Designing a nanobody against a LuxR family regulator

The target is a LuxR family transcriptional regulator from Nocardiaceae, possibly one domain of it: MTTTTRRRPDQDGSATVRTDGHTDSTTYQRPSLTVREIEVLISWFRCDSKPAVAASMFLSLGTVNTHLTRIRQKYAAVGRPAPTKASLVARALQDGLIDIDEL

The binder is a nanobody that starts as: EVQLVESGGGLVQPGGSLRLSCAASGRTFSLYKMGWFRQAPGQEREFVALIYVESGYTDYSDSAKGRFTISRDNAKNTVYLQMNSLKPEDTGVYFCAAQLIDNLLVVYWGQGTQVTVSS

This is the structural model for those sequences.
Amino acid sequence: MTTTTRRRPDQDGSATVRTDGHTDSTTYQRPSLTVREIEVLISWFRCDSKPAVAASMFLSLGTVNTHLTRIRQKYAAVGRPAPTKASLVARALQDGLIDIDEL
Amino acid sequence: EVQLVESGGGLVQPGGSLRLSCAASGRTFSLYKMGWFRQAPGQEREFVALIYVESGYTDYSDSAKGRFTISRDNAKNTVYLQMNSLKPEDTGVYFCAAQLIDNLLVVYWGQGTQVTVSS
Repeated sequence: MTTTTRRRPDQDGSATVRTDGHTDSTTYQRPSLTVREIEVLISWFRCDSKPAVAASMFLSLGTVNTHLTRIRQKYAAVGRPAPTKASLVARALQDGLIDIDEL
Repeated sequence: EVQLVESGGGLVQPGGSLRLSCAASGRTFSLYKMGWFRQAPGQEREFVALIYVESGYTDYSDSAKGRFTISRDNAKNTVYLQMNSLKPEDTGVYFCAAQLIDNLLVVYWGQGTQVTVSS
């Protein structure tokens, strides 16, 4: 990655060939989310509010908040912070936890 | 499948008390997380209290802490919500809820019991 910040030819003289165009795009480091954390996350994307998540999953509001905080901490720990609902949606899409049609 | 029947709602003055009951049908009562949600007119249904029937672990909303107590009677397959120091903002329909501890996708609901706190 750092090498690609500058589009300089390699020193060995094969400067114009780039083989990284077909790199697997799933190189993101994934946080170790529990099954329950994934379920809370997906429910939160489908709900208009945290109380609605609590009702749909039969959790206390405090438990919903705790799970979301842990999810955010885990994403930050792998260098992919997600401080907003929108950024969490982006992370979940990147990681294949949801399809955009499921939202 | 479990069926839940709430009772014990009614009209009470501010500062009063009520005890709600939720009778659960079925022979797997100990495998449930059970609890209470409430809904005021025009509001979302909000969490009040829960109990894991087997372990007795409980949790409460901030508004319920210190005033409400959830408990169970395993012999009667019944969960109770003792509500003390009631306030007008506690007014609403109180719904019993149940979920198998290993089936997080399905929540069973009762029909609700009305609680009205009014002078």

Numbering runs sequentially along each chain, without an antibody scheme. All structures and binding effects here are computed, not measured.

The starting site centres on target F58, which lies against binder K33, F37, L50, A97, Q99 and V107. Binder F37 and W109 cover target A55, while binder E44 and D59 hydrogen-bond to target S49 and S60, respectively. Each design mutates the template, meaning the best binder so far.

Problem: Binder G35 grazes target F58, and V107 rests against it. Is G35A+V107H a predicted upgrade over the template for binding?

Solution: No, it's a steep downgrade, with no reliable bound structure. Polar histidine may suit the phenyl ring poorly, or alanine may crowd it.

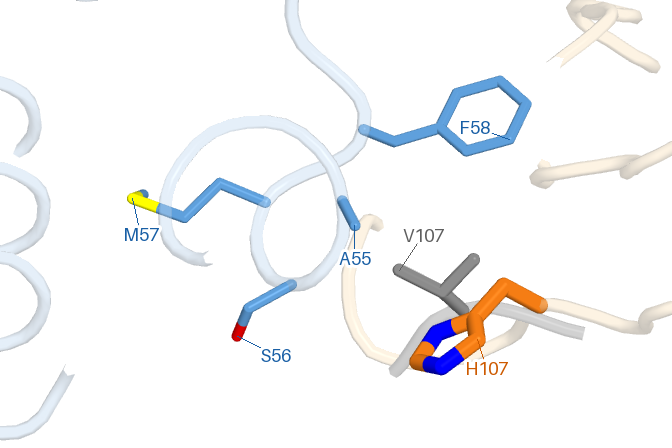
V107H beside target A55, S56, M57 and F58, with the old side chain gray, the new orange and the target blue. Only one of the repeated predictions is pictured each time, with dashes for its possible hydrogen bonds; some don't hold up in repeat predictions, and the text doesn't count them.

Problem: K33 touches target F58 and hydrogen-bonds to its backbone, close to the target's like-charged R36. A98 brushes F58. Would K33Y+A98G lose grip?

Solution: Yes, its predicted grip loosens sharply, leaving no convincing pose. Losing lysine's hydrogen bond may outweigh any relief from charge repulsion.

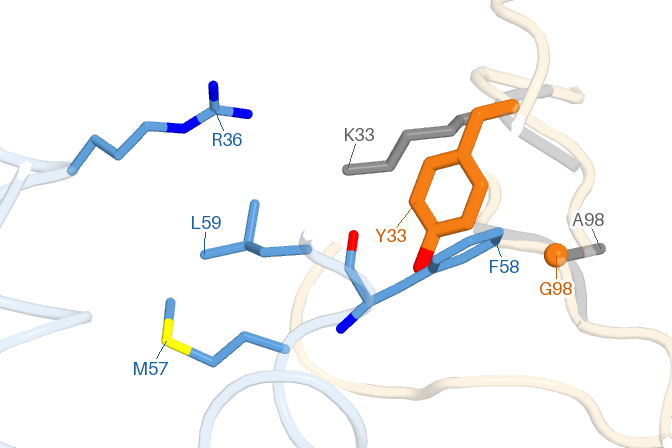
K33Y+A98G on the template's pose, near target R36 and F58.

Problem: G35 and A98 skim target F58, while Y52 has no stable contact. Does G35N+Y52W+A98G make a better binder?

Solution: No, a much worse one is predicted, with uncertain placement. Asparagine may need room that glycine leaves for the ring.

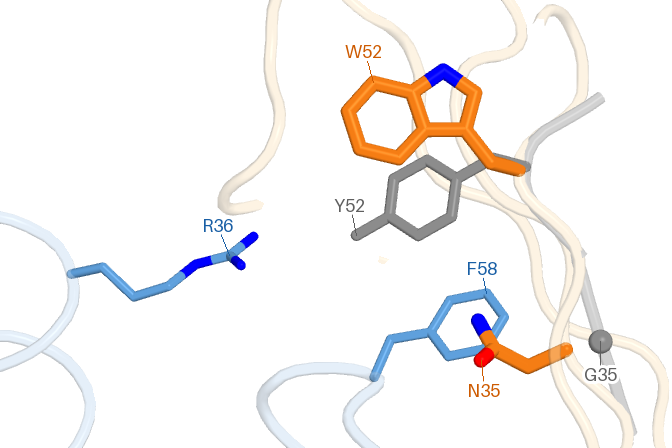
Y52W+G35N on the template's pose, with target R36 and F58.

Problem: L104 lightly touches target R36 and E39, and V106 makes no lasting contact. Does binding get worse or better with L104R+V106T?

Solution: Better, the prediction says, and this becomes the template. R104 lies against target R36 and forms a salt bridge with E39, while T106 stays unengaged. The bridge probably outweighs the repulsion between the arginines.

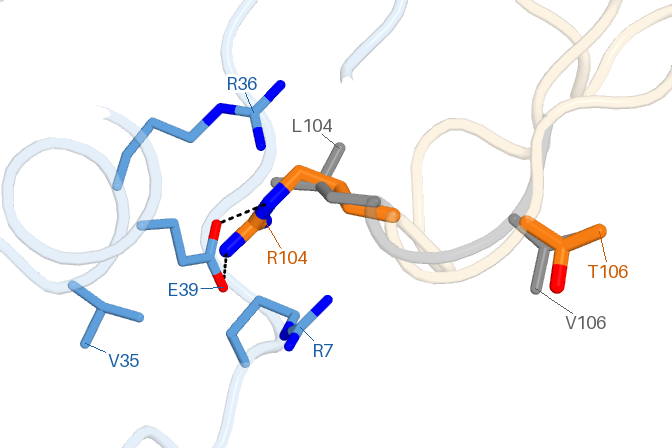
L104R+V106T near target R36 and E39, with the old binder overlaid on the new pose.

Problem: Neither Y57 nor L105 steadily touches the target. Is Y57G+L105Y an upgrade?

Solution: No, it's a predicted sideways move, so the template stays. Neither new residue engages the target, which may be why little changes.

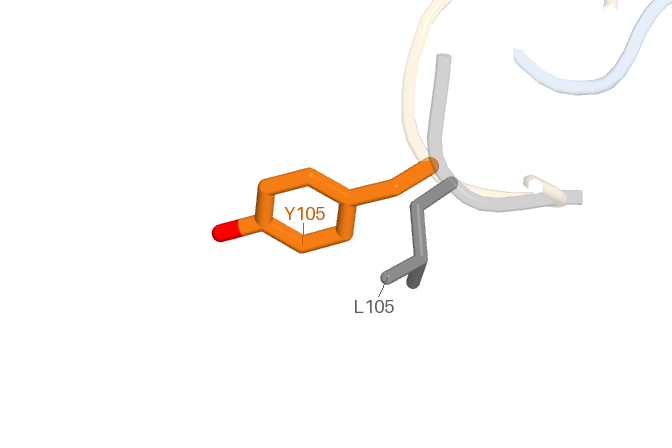
L105Y, with no target residue near enough to draw.

Problem: L50 and A97 sit against target F58, while S55 has no regular partner. Would L50M+S55F+A97I lose grip?

Solution: Yes, its computed grip loosens greatly, and no dependable complex emerges. Longer methionine and branched isoleucine may distort the pocket around F58.

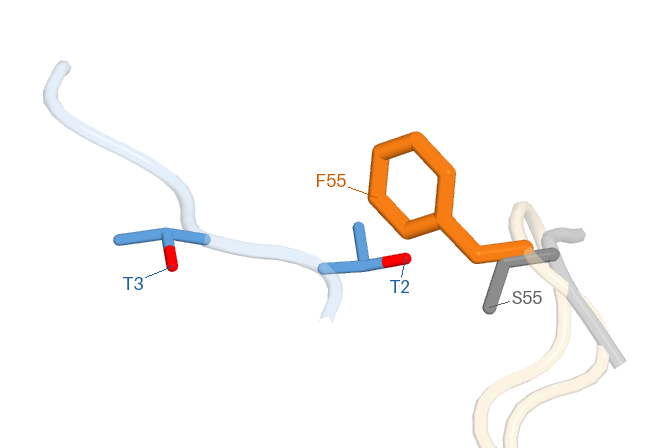
S55F on the template's pose, near target T2 and T3.

Problem: A97 touches target F58, whereas I101 and D102 lack stable contacts. Does A97M+I101Q+D102Y make a better binder?

Solution: No, a far worse one is expected, without a settled pose. Position 97 may have little room beyond alanine's methyl group.

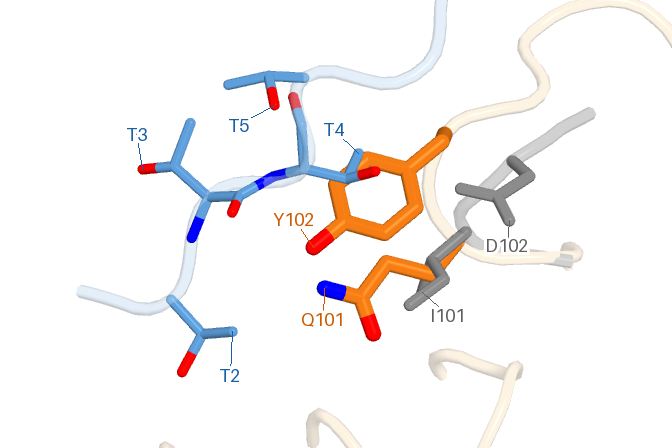
D102Y+I101Q on the template's pose, near target T2 through T5.

Problem: Q99 contacts target F58, I101 is unengaged, and R104 pairs with target E39. Can you tell whether binding gets worse or better with Q99L+I101V+R104W?

Solution: Much worse, by prediction, with no trustworthy placement. Tryptophan cannot keep the salt bridge, and leucine may fit differently against F58.

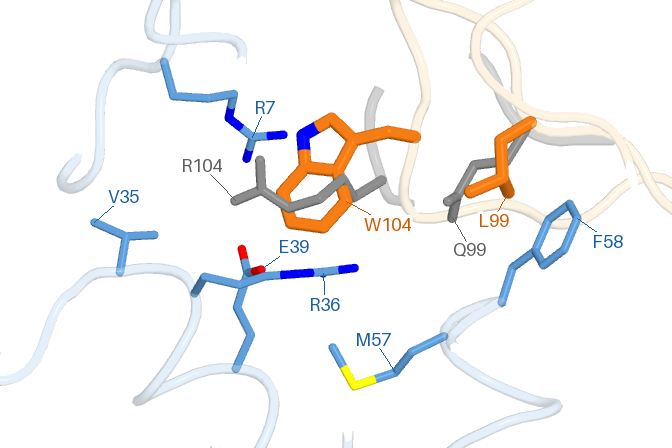
R104W+Q99L on the template's pose, with target R36, E39 and F58.

Problem: G35 just reaches target F58, and R104 bridges to target E39. Is G35D+R104Q an upgrade?

Solution: No, it's a major predicted downgrade, with the complex unresolved. Burying a charge beside a phenyl ring and giving up the salt bridge are both plausible costs.

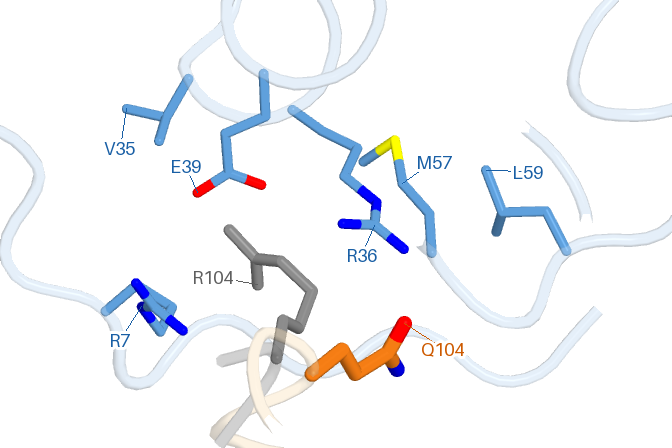
R104Q on the template's pose, near target R36 and E39.

Problem: D59 hydrogen-bonds to target S60, while S55 and D102 have no steady partners. Would S55H+D59V+D102Y lose grip?

Solution: Yes, its modelled grip is far looser, with no clear binding mode. Valine's side chain cannot accept serine's hydrogen bond, which may contribute.

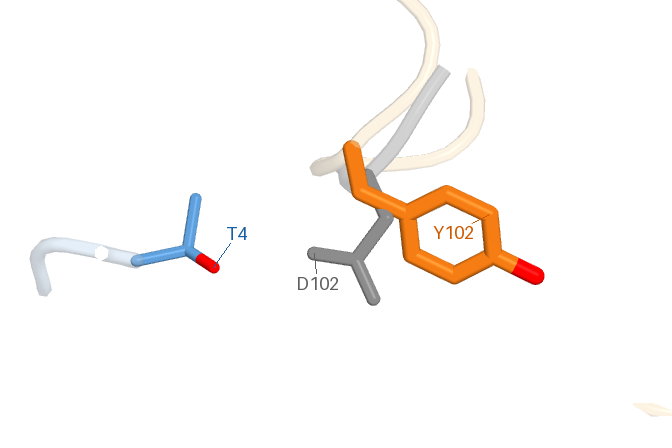
D102Y on the template's pose, near target T4.

Problem: L50, D59 and R104 meet target F58, S60 and E39, respectively. Does L50I+D59I+R104W make a better binder?

Solution: No, a much worse one is predicted, and it cannot be placed reliably. Replacing two charged contact residues with hydrophobic ones probably removes useful anchors.

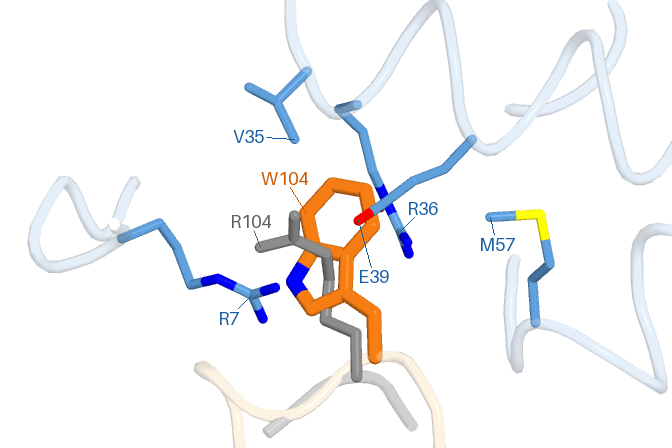
R104W on the template's pose, near target R7, R36 and E39.

Problem: K33 holds target F58, A98 grazes it, and D59 bonds to target S60. Does binding get worse or better with K33R+D59Y+A98F?

Solution: Far worse, as computed, with no credible pose. Arginine preserves lysine's charge, but three larger side chains may overcrowd the site.

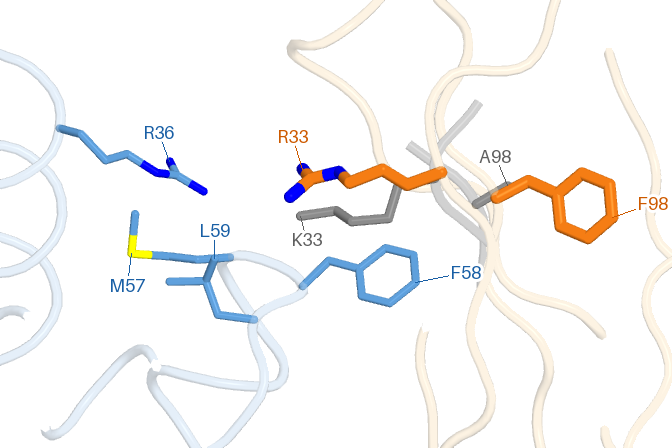
K33R+A98F on the template's pose, with target R36 and F58.

Problem: L50 and A97 flank target F58, and S55 lacks a lasting contact. Is L50F+S55Y+A97W an upgrade?

Solution: No, it's a severe predicted downgrade, and placement is uncertain. The new rings at 50 and 97 may fill the space F58 needs.

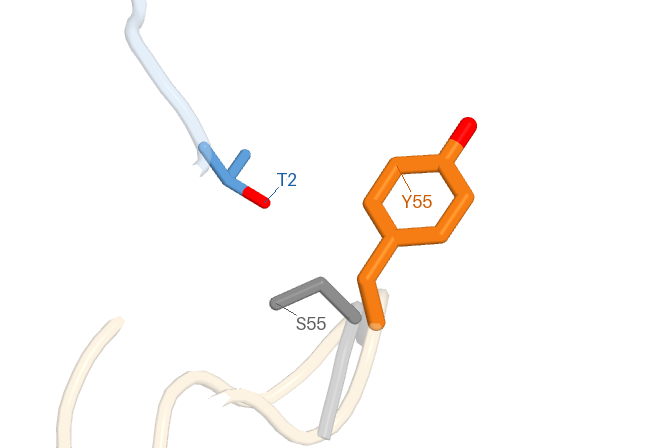
S55Y on the template's pose, near target T2.

Problem: L50 and V107 both press on target F58. Would L50I+V107F lose grip?

Solution: Yes, its expected grip weakens drastically, leaving no well-defined complex. Both replacements are hydrophobic, which suggests that shape matters as well as greasiness here.

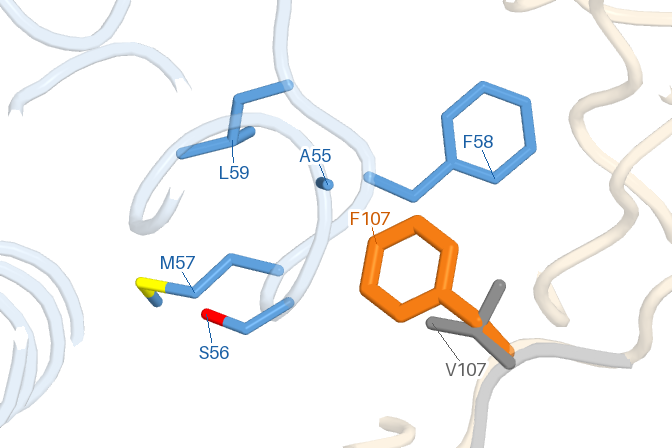
V107F on the template's pose, beside target A55 through L59.

Problem: L100, N103 and L105 all lack stable target contacts. Does L100R+N103D+L105Y make a better binder?

Solution: Yes, it's predicted to, and it becomes the template. D103 forms a salt bridge with target R6. Y105 lies against target R6, R7 and P9, pairs backbones with R7 and hydrogen-bonds to E39. R100 finds no partner. Binder L4, R104 and T106 gain contacts with target T2, R7 and T4, respectively, though R104 stops resting on R36. Since L105Y makes no contacts in its earlier pairing with Y57G, D103 may help bring the target's N-terminal segment within the tyrosine's reach.

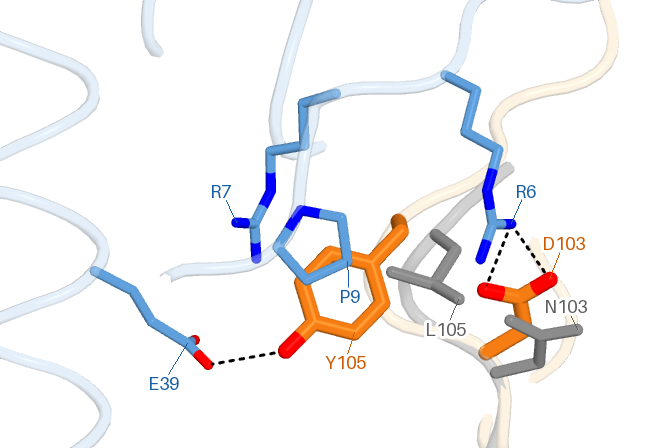
L105Y+N103D with target R6, R7, P9 and E39, the old binder overlaid on the new pose.

Problem: D103 pairs with target R6, and Y105 touches target R6, R7, P9 and E39. Can you tell whether binding gets worse or better with D103N+Y105L?

Solution: Worse, by prediction, so the template stays. Both positions disengage, and the contacts just gained by binder L4, R104 and T106 vanish. R100 remains, so it appears unable to secure that segment alone.

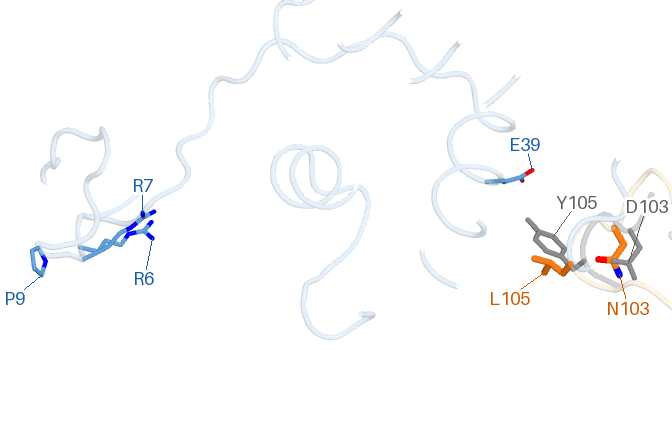
Y105L+D103N with target R6, R7, P9 and E39.

Problem: L50 touches target F58, while Y105 lies along target R6, R7 and P9. Is L50S+Y105L an upgrade?

Solution: No, it's a large predicted downgrade, without a reliable pose. The preceding design still docks with Y105L, so suspicion falls on small, polar serine leaving F58 poorly covered.

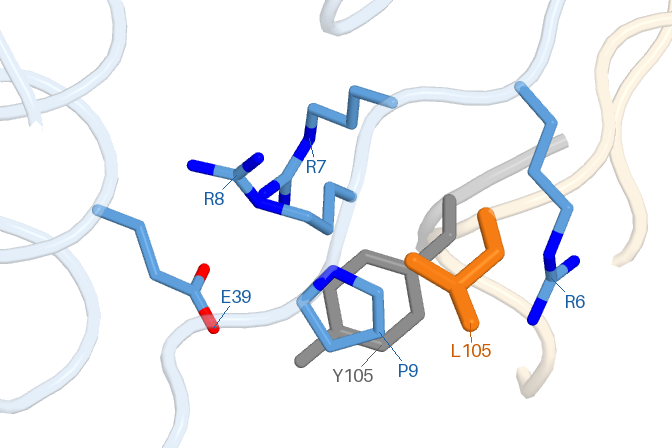
Y105L on the template's pose, near target R6 through P9 and E39.

Problem: D59 hydrogen-bonds to target S60, and Y108 rests on target T2 and T4. Would D59Y+Y108N lose grip?

Solution: Yes, its computed grip loosens greatly, and no convincing complex forms. The mutations may weaken two separate patches at once.

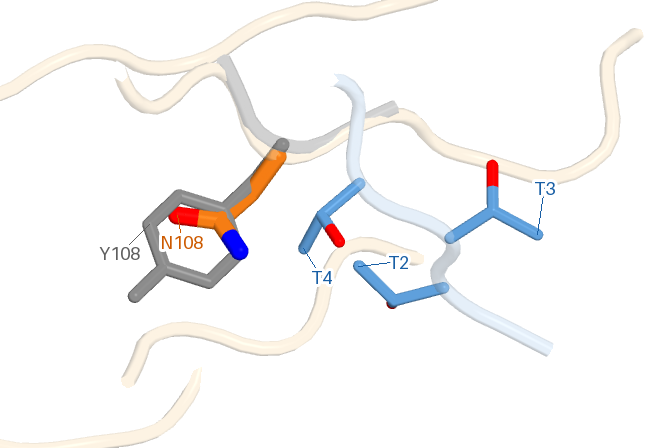
Y108N on the template's pose, near target T2, T3 and T4.

Problem: Y32, Y57 and I101 make no persistent target contacts. Does Y32D+Y57G+I101V make a better binder?

Solution: Yes, it's predicted to, and it becomes the template. None of the new residues engages the target, although binder W109 shifts its packing from target T5 to T3. The contacts do not explain the gain.

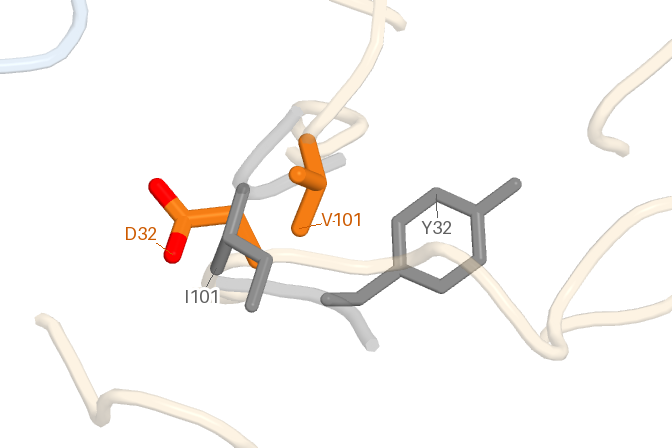
Y32D+I101V, with no target residue near enough to draw.

The best design overall carries Y32D+Y57G+L100R+I101V+N103D+R104's parent mutation L104R, together with L105Y+V106T. It has a confidently modelled interface and is predicted to bind far better than the start: EVQLVESGGGLVQPGGSLRLSCAASGRTFSLDKMGWFRQAPGQEREFVALIYVESGGTDYSDSAKGRFTISRDNAKNTVYLQMNSLKPEDTGVYFCAAQRVDDRYTVYWGQGTQVTVSS

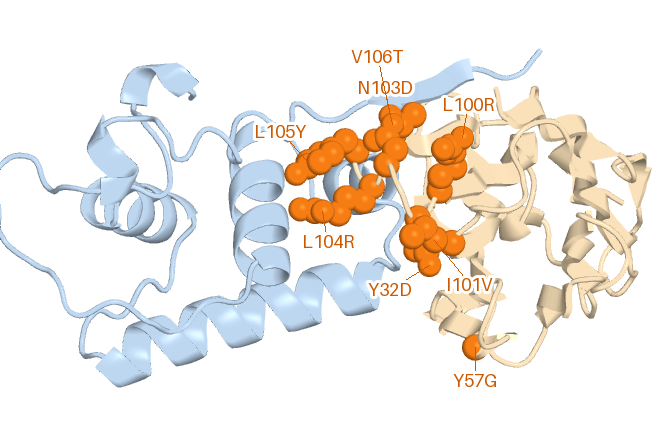
The whole final complex, with the target pale blue, the binder pale orange and mutated side chains as orange spheres.

The predictions favor preserving the pocket around target F58: lysine at binder position 33, aromatic F37, aliphatic L50 and V107, glutamine at 99, and small G35, A97 and A98. Nearby, they favor keeping the acidic E44 and D59 as hydrogen-bond partners for target S49 and S60.

They also favor a CDR3 loop that complements the target's charges and holds its N-terminal segment. That means acidic D103 for target R6, basic R104 for target E39, and aromatic Y105 against target R6, R7 and P9. Binder T106 and Y108 cover target T4, while binder V107 and W109 pair backbones with target T5 and T3.

What they disfavor is adding bulk or polarity to the F58 pocket, reshaping its lining, or replacing D59. Every design that does so is predicted to bind far worse, although each carries several mutations, so no single change can take all the blame.